Engineer: Our target is a single-stranded DNA-binding protein from Bacteroidales. How does an antibody grip a site of mostly β-strand surface, where aromatic rings sit among charges of both signs?

Target: MENWVNKVELRGNVGFDPKLISLEDGGSFIRFSLATNETFKNRKGELHEETVWHNIIAWNGKNIPDFSQIKKGSYLHVTGRIKSVQYQTKSGTERHTYEIIAVSIKLLDRESLE

Starting Fv: VH: EVKLLESGPGLVQPSQTLSLTCTVSGFSLSNYAMSWVRQPPGKGLEWIAAINPFEETKYNSALKSRLSINRDTSKSQVFLKMNSLQTEDTAIYFCTRDLGVGHLAYWGPGTMVTVSS VL: DIQMTQSPPSLSASLGDKVTITCQASQDVDYLVAWYQQKPGKAPRQLIRYATLRALGTPSRFSGSGSGRDFSFSISNVASEDIASYYCLQSYSGYTFGAGTKLEIK

Predicted complex (target, then binder):
Amino acid sequence: MENWVNKVELRGNVGFDPKLISLEDGGSFIRFSLATNETFKNRKGELHEETVWHNIIAWNGKNIPDFSQIKKGSYLHVTGRIKSVQYQTKSGTERHTYEIIAVSIKLLDRESLE
Amino acid sequence: EVKLLESGPGLVQPSQTLSLTCTVSGFSLSNYAMSWVRQPPGKGLEWIAAINPFEETKYNSALKSRLSINRDTSKSQVFLKMNSLQTEDTAIYFCTRDLGVGHLAYWGPGTMVTVSS
Amino acid sequence: DIQMTQSPPSLSASLGDKVTITCQASQDVDYLVAWYQQKPGKAPRQLIRYATLRALGTPSRFSGSGSGRDFSFSISNVASEDIASYYCLQSYSGYTFGAGTKLEIK
């Protein structure tokens, strides 16, 4: 039993074309966005919908399907962990964002999208 | 509250370069794609260009040689440039927040651009 | 490039009618088709996403169907507020709008 937990569970659709990245050491990973929709009521009781993007990174692994199966529009169930990432903008400003490192990805039938 | 507002020159002459700005508030450009869509008077919608959170760009292939889309996330602005304007480029130009799966839920009011001698 | 052939270009309907608009893609676009309503002088509003799912706030009389290359959009029980132009959009590879369908009420 580990003392700490870093676990994310998402279900949604791939939003932009996935990008396959190959490394010099022969490793590869896929990067894609996953869109999830949320419905909520504001303080006035009005229904609103918000779509949230999640940046997904997946390495080859037993619970990760062949990258060619992950396409724009794919309906996926993803589990993973959050990773903080720092980068600099063109102007030199430091920025902070989050990526989700996938532990498992399952392709879902489009007809289960409800 | 999500808001988008286009600004541009209004009237331009043929062969000139169009420069449009979309200023956004209520969300970060670091987390969303943006698209430009135009509509000639009395005609249908035409997608022009998009830029995603990874700064990858896509263009309508018929217009690609004349287009450039850029953004400045620190200013919450997206820019569209179109070279070599023709009268057929007369249209209302919309910016829209793009979630990449045909979900263009937030649109600006549009800005009219007239290309005329 | 993917072409979206939308028909008809215009429709005239009576209140309470059912109308159907179609879009045919030049290649397989899976389920990545959305339908938009645009009222005069306004920005478009998404009604249907993923070919069949109503966006939040879309009345149930609007429906979409299809996959692959052939897509349909229907309005049952047409009402006066449905006077608008309607557009399909494919988002499989780049974005392509159909040419639009103008709905008028007799």

Analyst: In principle, by covering the rings while giving polar groups suitable partners. All structures and binding effects here are model predictions, and experiments might disagree. Numbering is sequential along each chain, with HC and LC marking the antibody's heavy and light chains. Each step is compared with the parent, the best design so far.

Engineer: Would swapping the starting design for HC V101P improve our hit?

Analyst: Yes, a predicted improvement, and it becomes the parent. In CDR-H3, Val101 rests against target Gly15, whereas proline also reaches Asn13, Lys72 and Gly73. Its compact ring may fit close to the glycines while stiffening the loop.

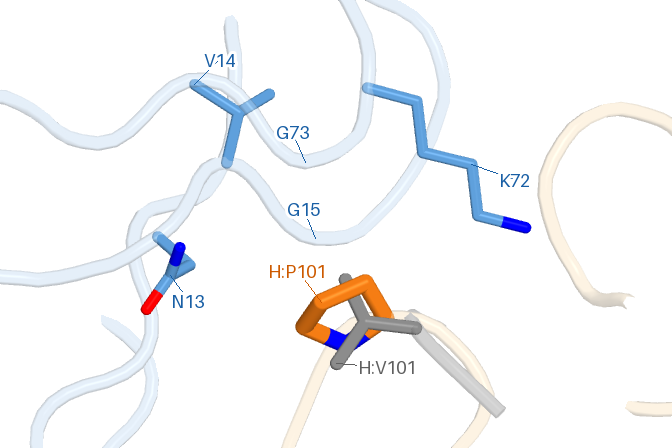
HC V101P near target Asn13, Gly15, Lys72 and Gly73, with the old side chain gray, the new orange and target residues blue. The close-ups each come from a single predicted structure, whose polar contacts are dashed; the discussion ignores those that don't recur across predictions.

Engineer: Characterise the binding outcome of LC Y31K.

Analyst: Predicted binding is severely impaired, so the parent stays. In CDR-L1, Tyr31 hydrogen-bonds to target Asn13 and the Gly73 backbone and lies against Arg110 and Leu113. Lysine trades all that for a salt bridge to target Glu111, apparently a poor exchange in this parent.

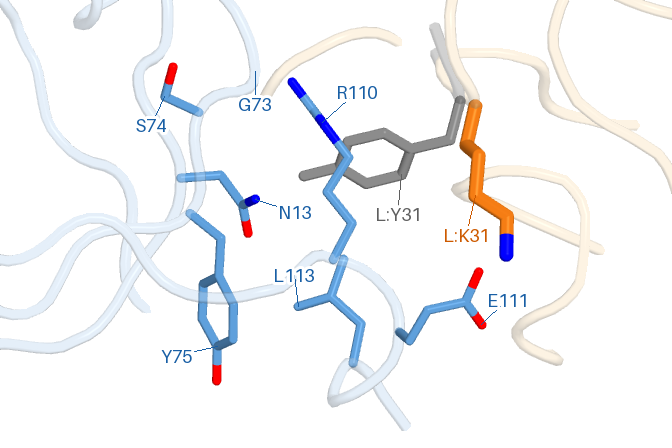
LC Y31K with target Asn13, Gly73, Arg110, Glu111 and Leu113.

Engineer: Is the LC Y31T variant a stronger binder?

Analyst: No, it's predicted to be much weaker, and is dropped. Threonine is probably too short to reproduce tyrosine's contacts, but the model cannot place it reliably, so that explanation is tentative.

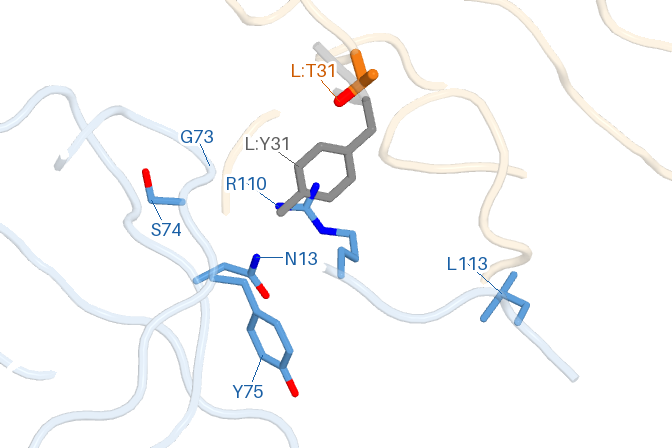
LC Y31T with target Asn13, Gly73, Arg110 and Leu113.

Engineer: Would adopting LC Y92S improve our hit?

Analyst: Yes, the model favors it, and it carries forward. In CDR-L3, Tyr92 only grazes target Asp17, Lys71 and Lys72, and serine still brushes Asp17 and Lys72. Elsewhere, HC Leu99 gains contact with target Thr51 while HC Asp98 leaves Trp53. These shifts don't clearly explain the gain.

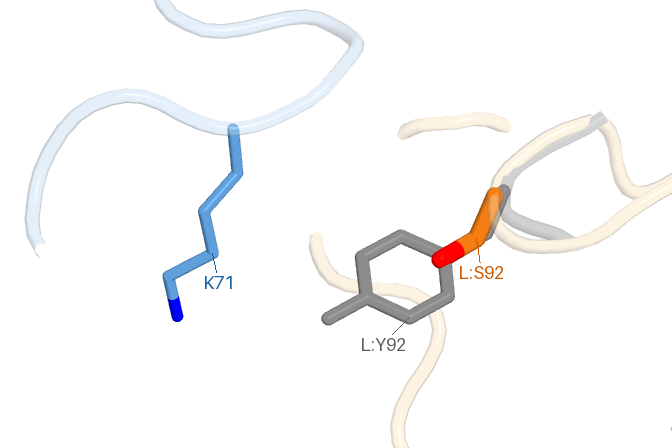
LC Y92S beside target Lys71.

Engineer: What is the outcome of HC N31D, K58E and D98L together?

Analyst: Improved predicted binding, and all three are kept. Position 31 in CDR-H1 stays peripheral. In CDR-H2, Lys58 pairs with target Asp17; glutamate instead pairs with Lys72 and hydrogen-bonds to the Asp17 backbone, despite the nearby like charge. HC Asp98 hardly meets the target, whereas leucine contacts Phe16 and makes a backbone hydrogen bond to Trp53. A nonpolar group plausibly suits those rings, but no substitution can be credited alone.

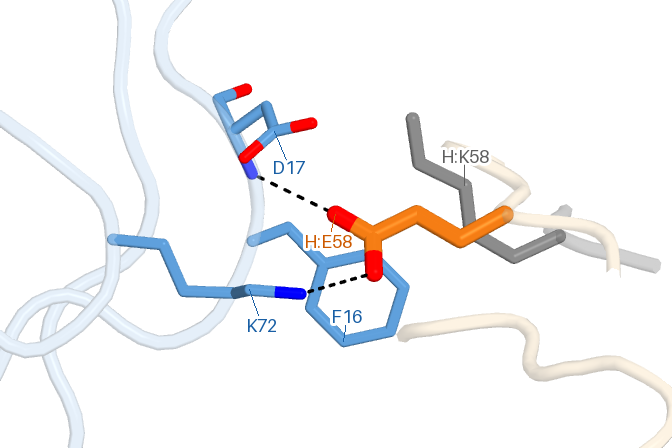
HC K58E with target Phe16, Asp17 and Lys72.

Engineer: Does combining HC E56D, HC H103V and LC Y31K give a stronger binder?

Analyst: Yes, stronger in the prediction, making this the parent. In CDR-H2, Glu56 pairs with target Arg31, and aspartate adds Lys19. HC position 103 has no stable contact either way. LC Lys31 again exchanges tyrosine's contacts for target Glu111. Since that substitution fares badly alone, its companions or the altered parent may compensate.

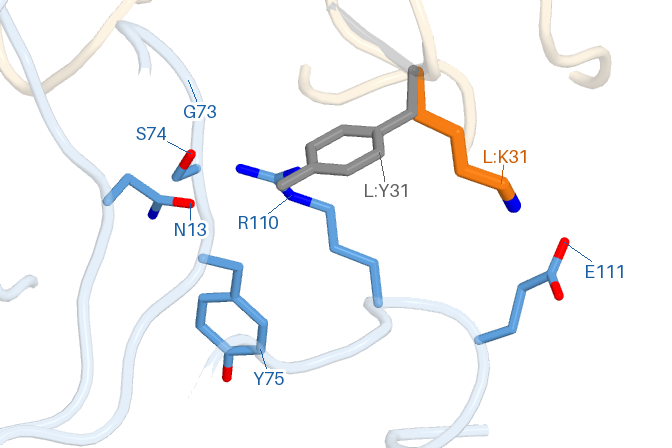
LC Y31K with target Asn13, Gly73, Arg110 and Glu111.

Engineer: Would switching to HC N52S, HC P101V and LC L32E improve our hit?

Analyst: No, a large predicted setback, so we keep the parent. HC Ser52 retains asparagine's contact with target Phe16. HC Val101 keeps Gly15 but loses Asn13, Val14 and Gly73. LC position 32 leaves target Gly73 for a salt bridge to Arg110. Losing proline probably contributes, given the first step, though the others may too.

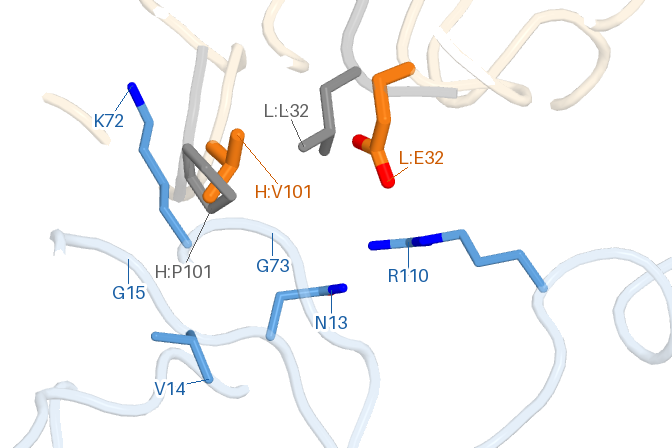
HC P101V and LC L32E with target Asn13, Val14, Gly15, Gly73 and Arg110.

Engineer: Characterise the outcome of HC A33W.

Analyst: Sharply impaired binding is predicted, and alanine stays. In CDR-H1, Ala33 nestles against target Phe16 and Trp53. Tryptophan keeps those and adds Gly15, but HC Asp56 loses its bridge to target Arg31, and HC Glu58 its hydrogen bond to Asp17. The bulk probably displaces neighboring CDR-H2.

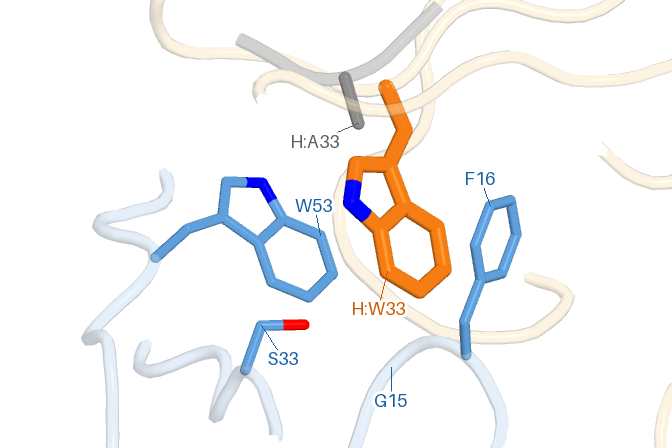
HC A33W with target Gly15, Phe16, Ser33 and Trp53.

Engineer: Is the variant with HC Y32F, HC L98F and LC Y50T stronger?

Analyst: No, it's predicted to be weaker, and is set aside. HC Phe32 loosens tyrosine's contact with target Thr51. HC Phe98 touches Phe16 and Trp53 but lacks leucine's backbone hydrogen bond. In CDR-L2, Thr50 keeps target Arg110 but loses tyrosine's hydrogen bond to Asn13. Those lost bonds may matter, though their effects can't be separated.

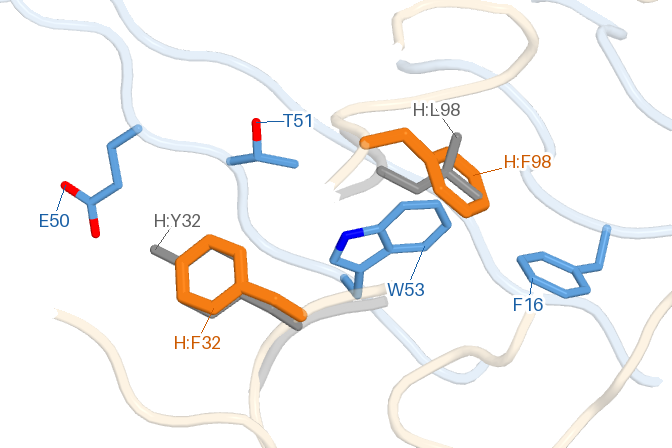
HC L98F and Y32F with target Phe16, Glu50, Thr51 and Trp53.

Engineer: Would replacing the parent with LC L56I improve our hit?

Analyst: No, it's a lateral change in the model, so leucine remains. Both isomers lie along target Leu47, His48 and Glu49, suggesting that this CDR-L2 position tolerates either branching pattern.

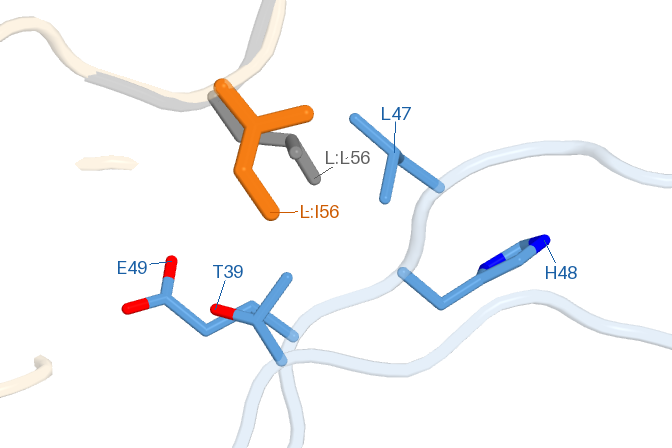
LC L56I with target Thr39, Leu47, His48 and Glu49.

Engineer: How does HC A33E affect binding?

Analyst: The model predicts impaired binding, and the parent stands. Glutamate still meets target Phe16 and Trp53, but HC Pro53 and Phe54 both lose contact with that tryptophan. As with A33W, a larger side chain seems to disturb CDR-H2, and this one also brings an unpaired charge.

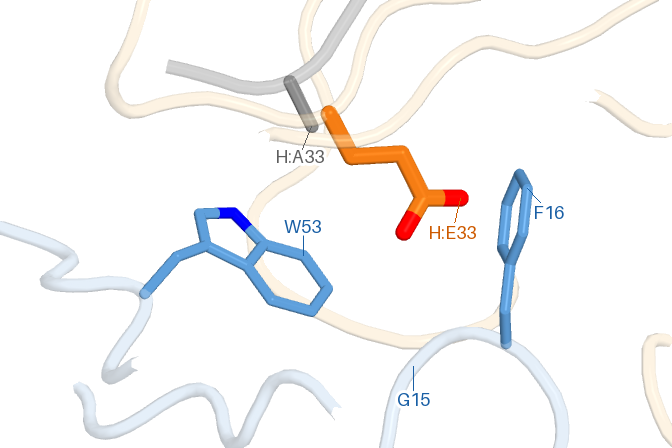
HC A33E with target Gly15, Phe16 and Trp53.

Engineer: Is HC L98I a stronger binder?

Analyst: No, it's expected to bind about as well, and isn't adopted. Isoleucine keeps the backbone hydrogen bond to target Trp53 and leans on that residue instead of Phe16, apparently an even trade.

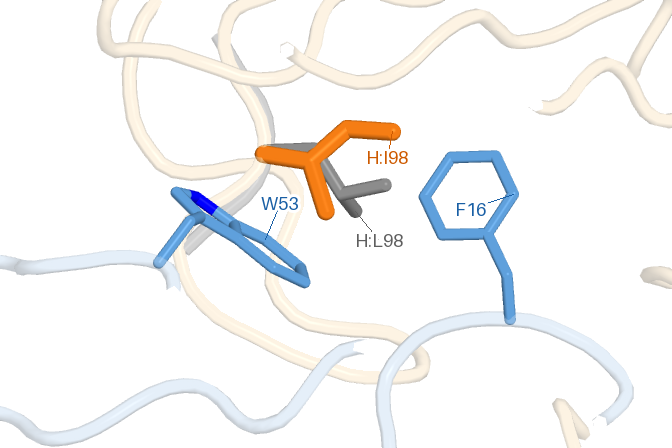
HC L98I with target Phe16 and Trp53.

Engineer: Would taking HC F54L, HC D56E and LC R49L improve our hit?

Analyst: No, a major predicted setback, leaving the parent in place. HC Phe54 spans target Ser33, Trp53, His54 and Asn55, while leucine reaches only Asn55. HC Glu56 touches target Lys19 but loses aspartate's salt bridges. In the LC framework, Leu49 gives up arginine's bridge to target Glu49. Lost aromatic coverage and lost charge pairing could both contribute.

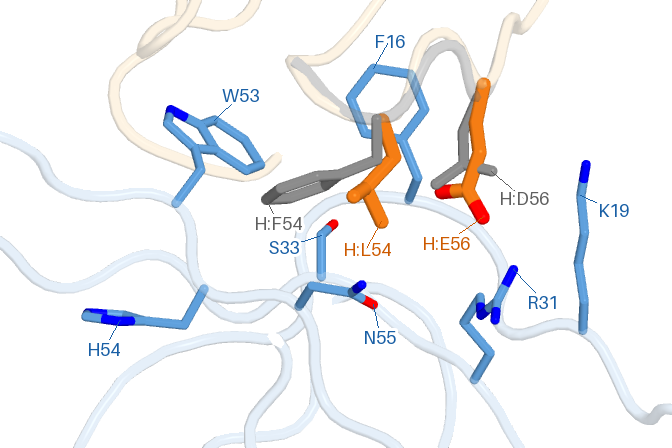
HC F54L and D56E with target Lys19, Arg31, Ser33, Trp53, His54 and Asn55.

Engineer: Characterise the outcome of LC S92Y.

Analyst: Predicted binding is essentially unchanged, so serine stays. Serine skims target Lys72, while tyrosine hydrogen-bonds to Lys71 without evident benefit. Serine's earlier advantage therefore seems to depend on the surrounding design.

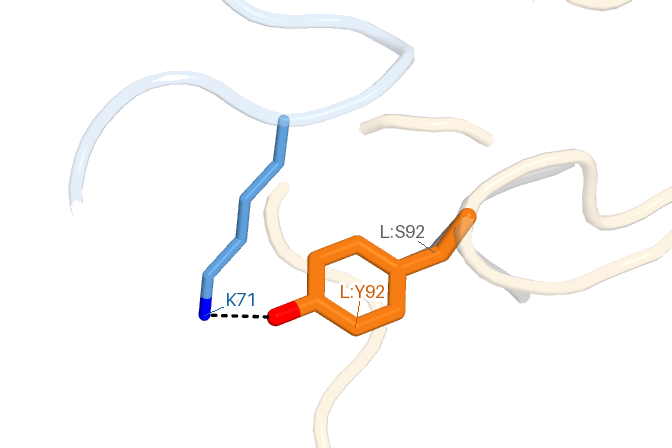
LC S92Y beside target Lys71.

Engineer: Does HC L98V bind more strongly?

Analyst: No, about equally in the model, and leucine is retained. Valine loses target Phe16 but preserves the backbone hydrogen bond to Trp53. Together with isoleucine, it suggests that this bond matters more than the exact aliphatic shape.

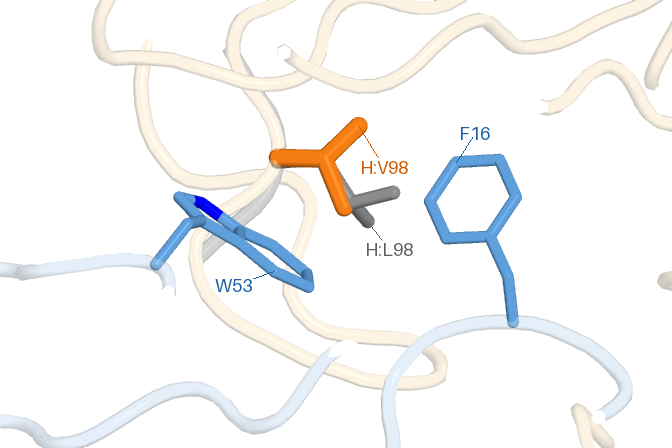
HC L98V with target Phe16 and Trp53.

Engineer: Would moving to HC A50T, HC N52V and LC L32N improve our hit?

Analyst: No, a large predicted setback, and none is kept. HC Thr50 has less contact with target Phe16 than alanine, while HC Val52 maintains asparagine's. LC Asn32 loosens leucine's hold on target Gly73. HC Phe54 also loses target Ser33, Trp53 and His54. Branched side chains may shift CDR-H2, but no single cause is isolated.

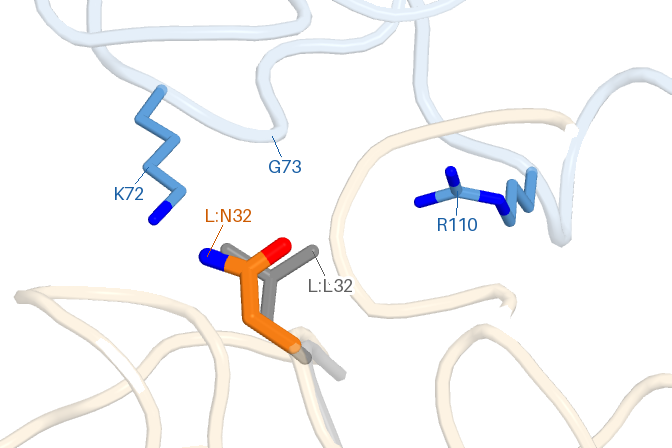
LC L32N with target Lys72, Gly73 and Arg110.

Engineer: Which design comes out best overall?

Analyst: The parent from step six, carrying HC N31D, E56D, K58E, D98L, V101P and H103V, with LC Y31K and Y92S. It is predicted to bind far better than the start, with a confidently modelled interface.

Final Fv: VH: EVKLLESGPGLVQPSQTLSLTCTVSGFSLSDYAMSWVRQPPGKGLEWIAAINPFEDTEYNSALKSRLSINRDTSKSQVFLKMNSLQTEDTAIYFCTRLLGPGVLAYWGPGTMVTVSS VL: DIQMTQSPPSLSASLGDKVTITCQASQDVDKLVAWYQQKPGKAPRQLIRYATLRALGTPSRFSGSGSGRDFSFSISNVASEDIASYYCLQSSSGYTFGAGTKLEIK

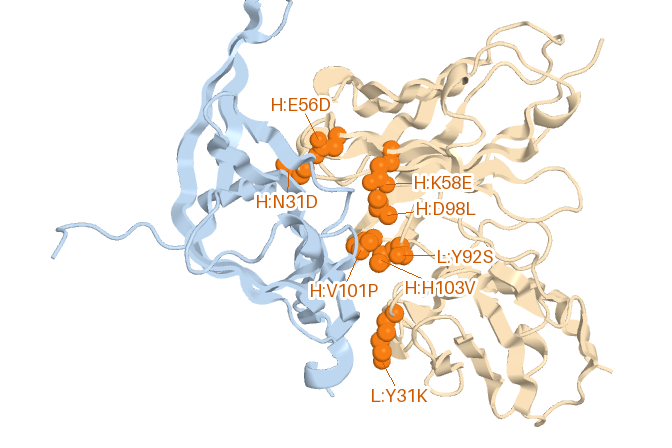
The final complex, with the target pale blue, the binder pale orange and side chains differing from the start as orange spheres.

Engineer: So what does this target want from a binder?

Analyst: The predictions favor close, largely nonpolar coverage of target Phe16 and Trp53. That means a small alanine at HC 33 and an aliphatic residue at HC 98 that preserves the backbone hydrogen bond. They also favor proline at HC 101 against target Gly15 and Gly73, and either leucine or isoleucine at LC 56.

Other preferences are less certain because they rest on combined substitutions: phenylalanine at HC 54, leucine at LC 32, tyrosine at LC 50, and complementary charges around the rings. HC Asp56 meets target Lys19 and Arg31, HC Glu58 meets Lys72, and LC Arg49 meets Glu49.

The predictions argue against bulk or negative charge at HC 33, and against replacing LC Tyr31 on its own, since lysine there comes out ahead only alongside other changes. A new salt bridge or hydrogen bond does not guarantee better predicted binding, especially when it costs existing contacts.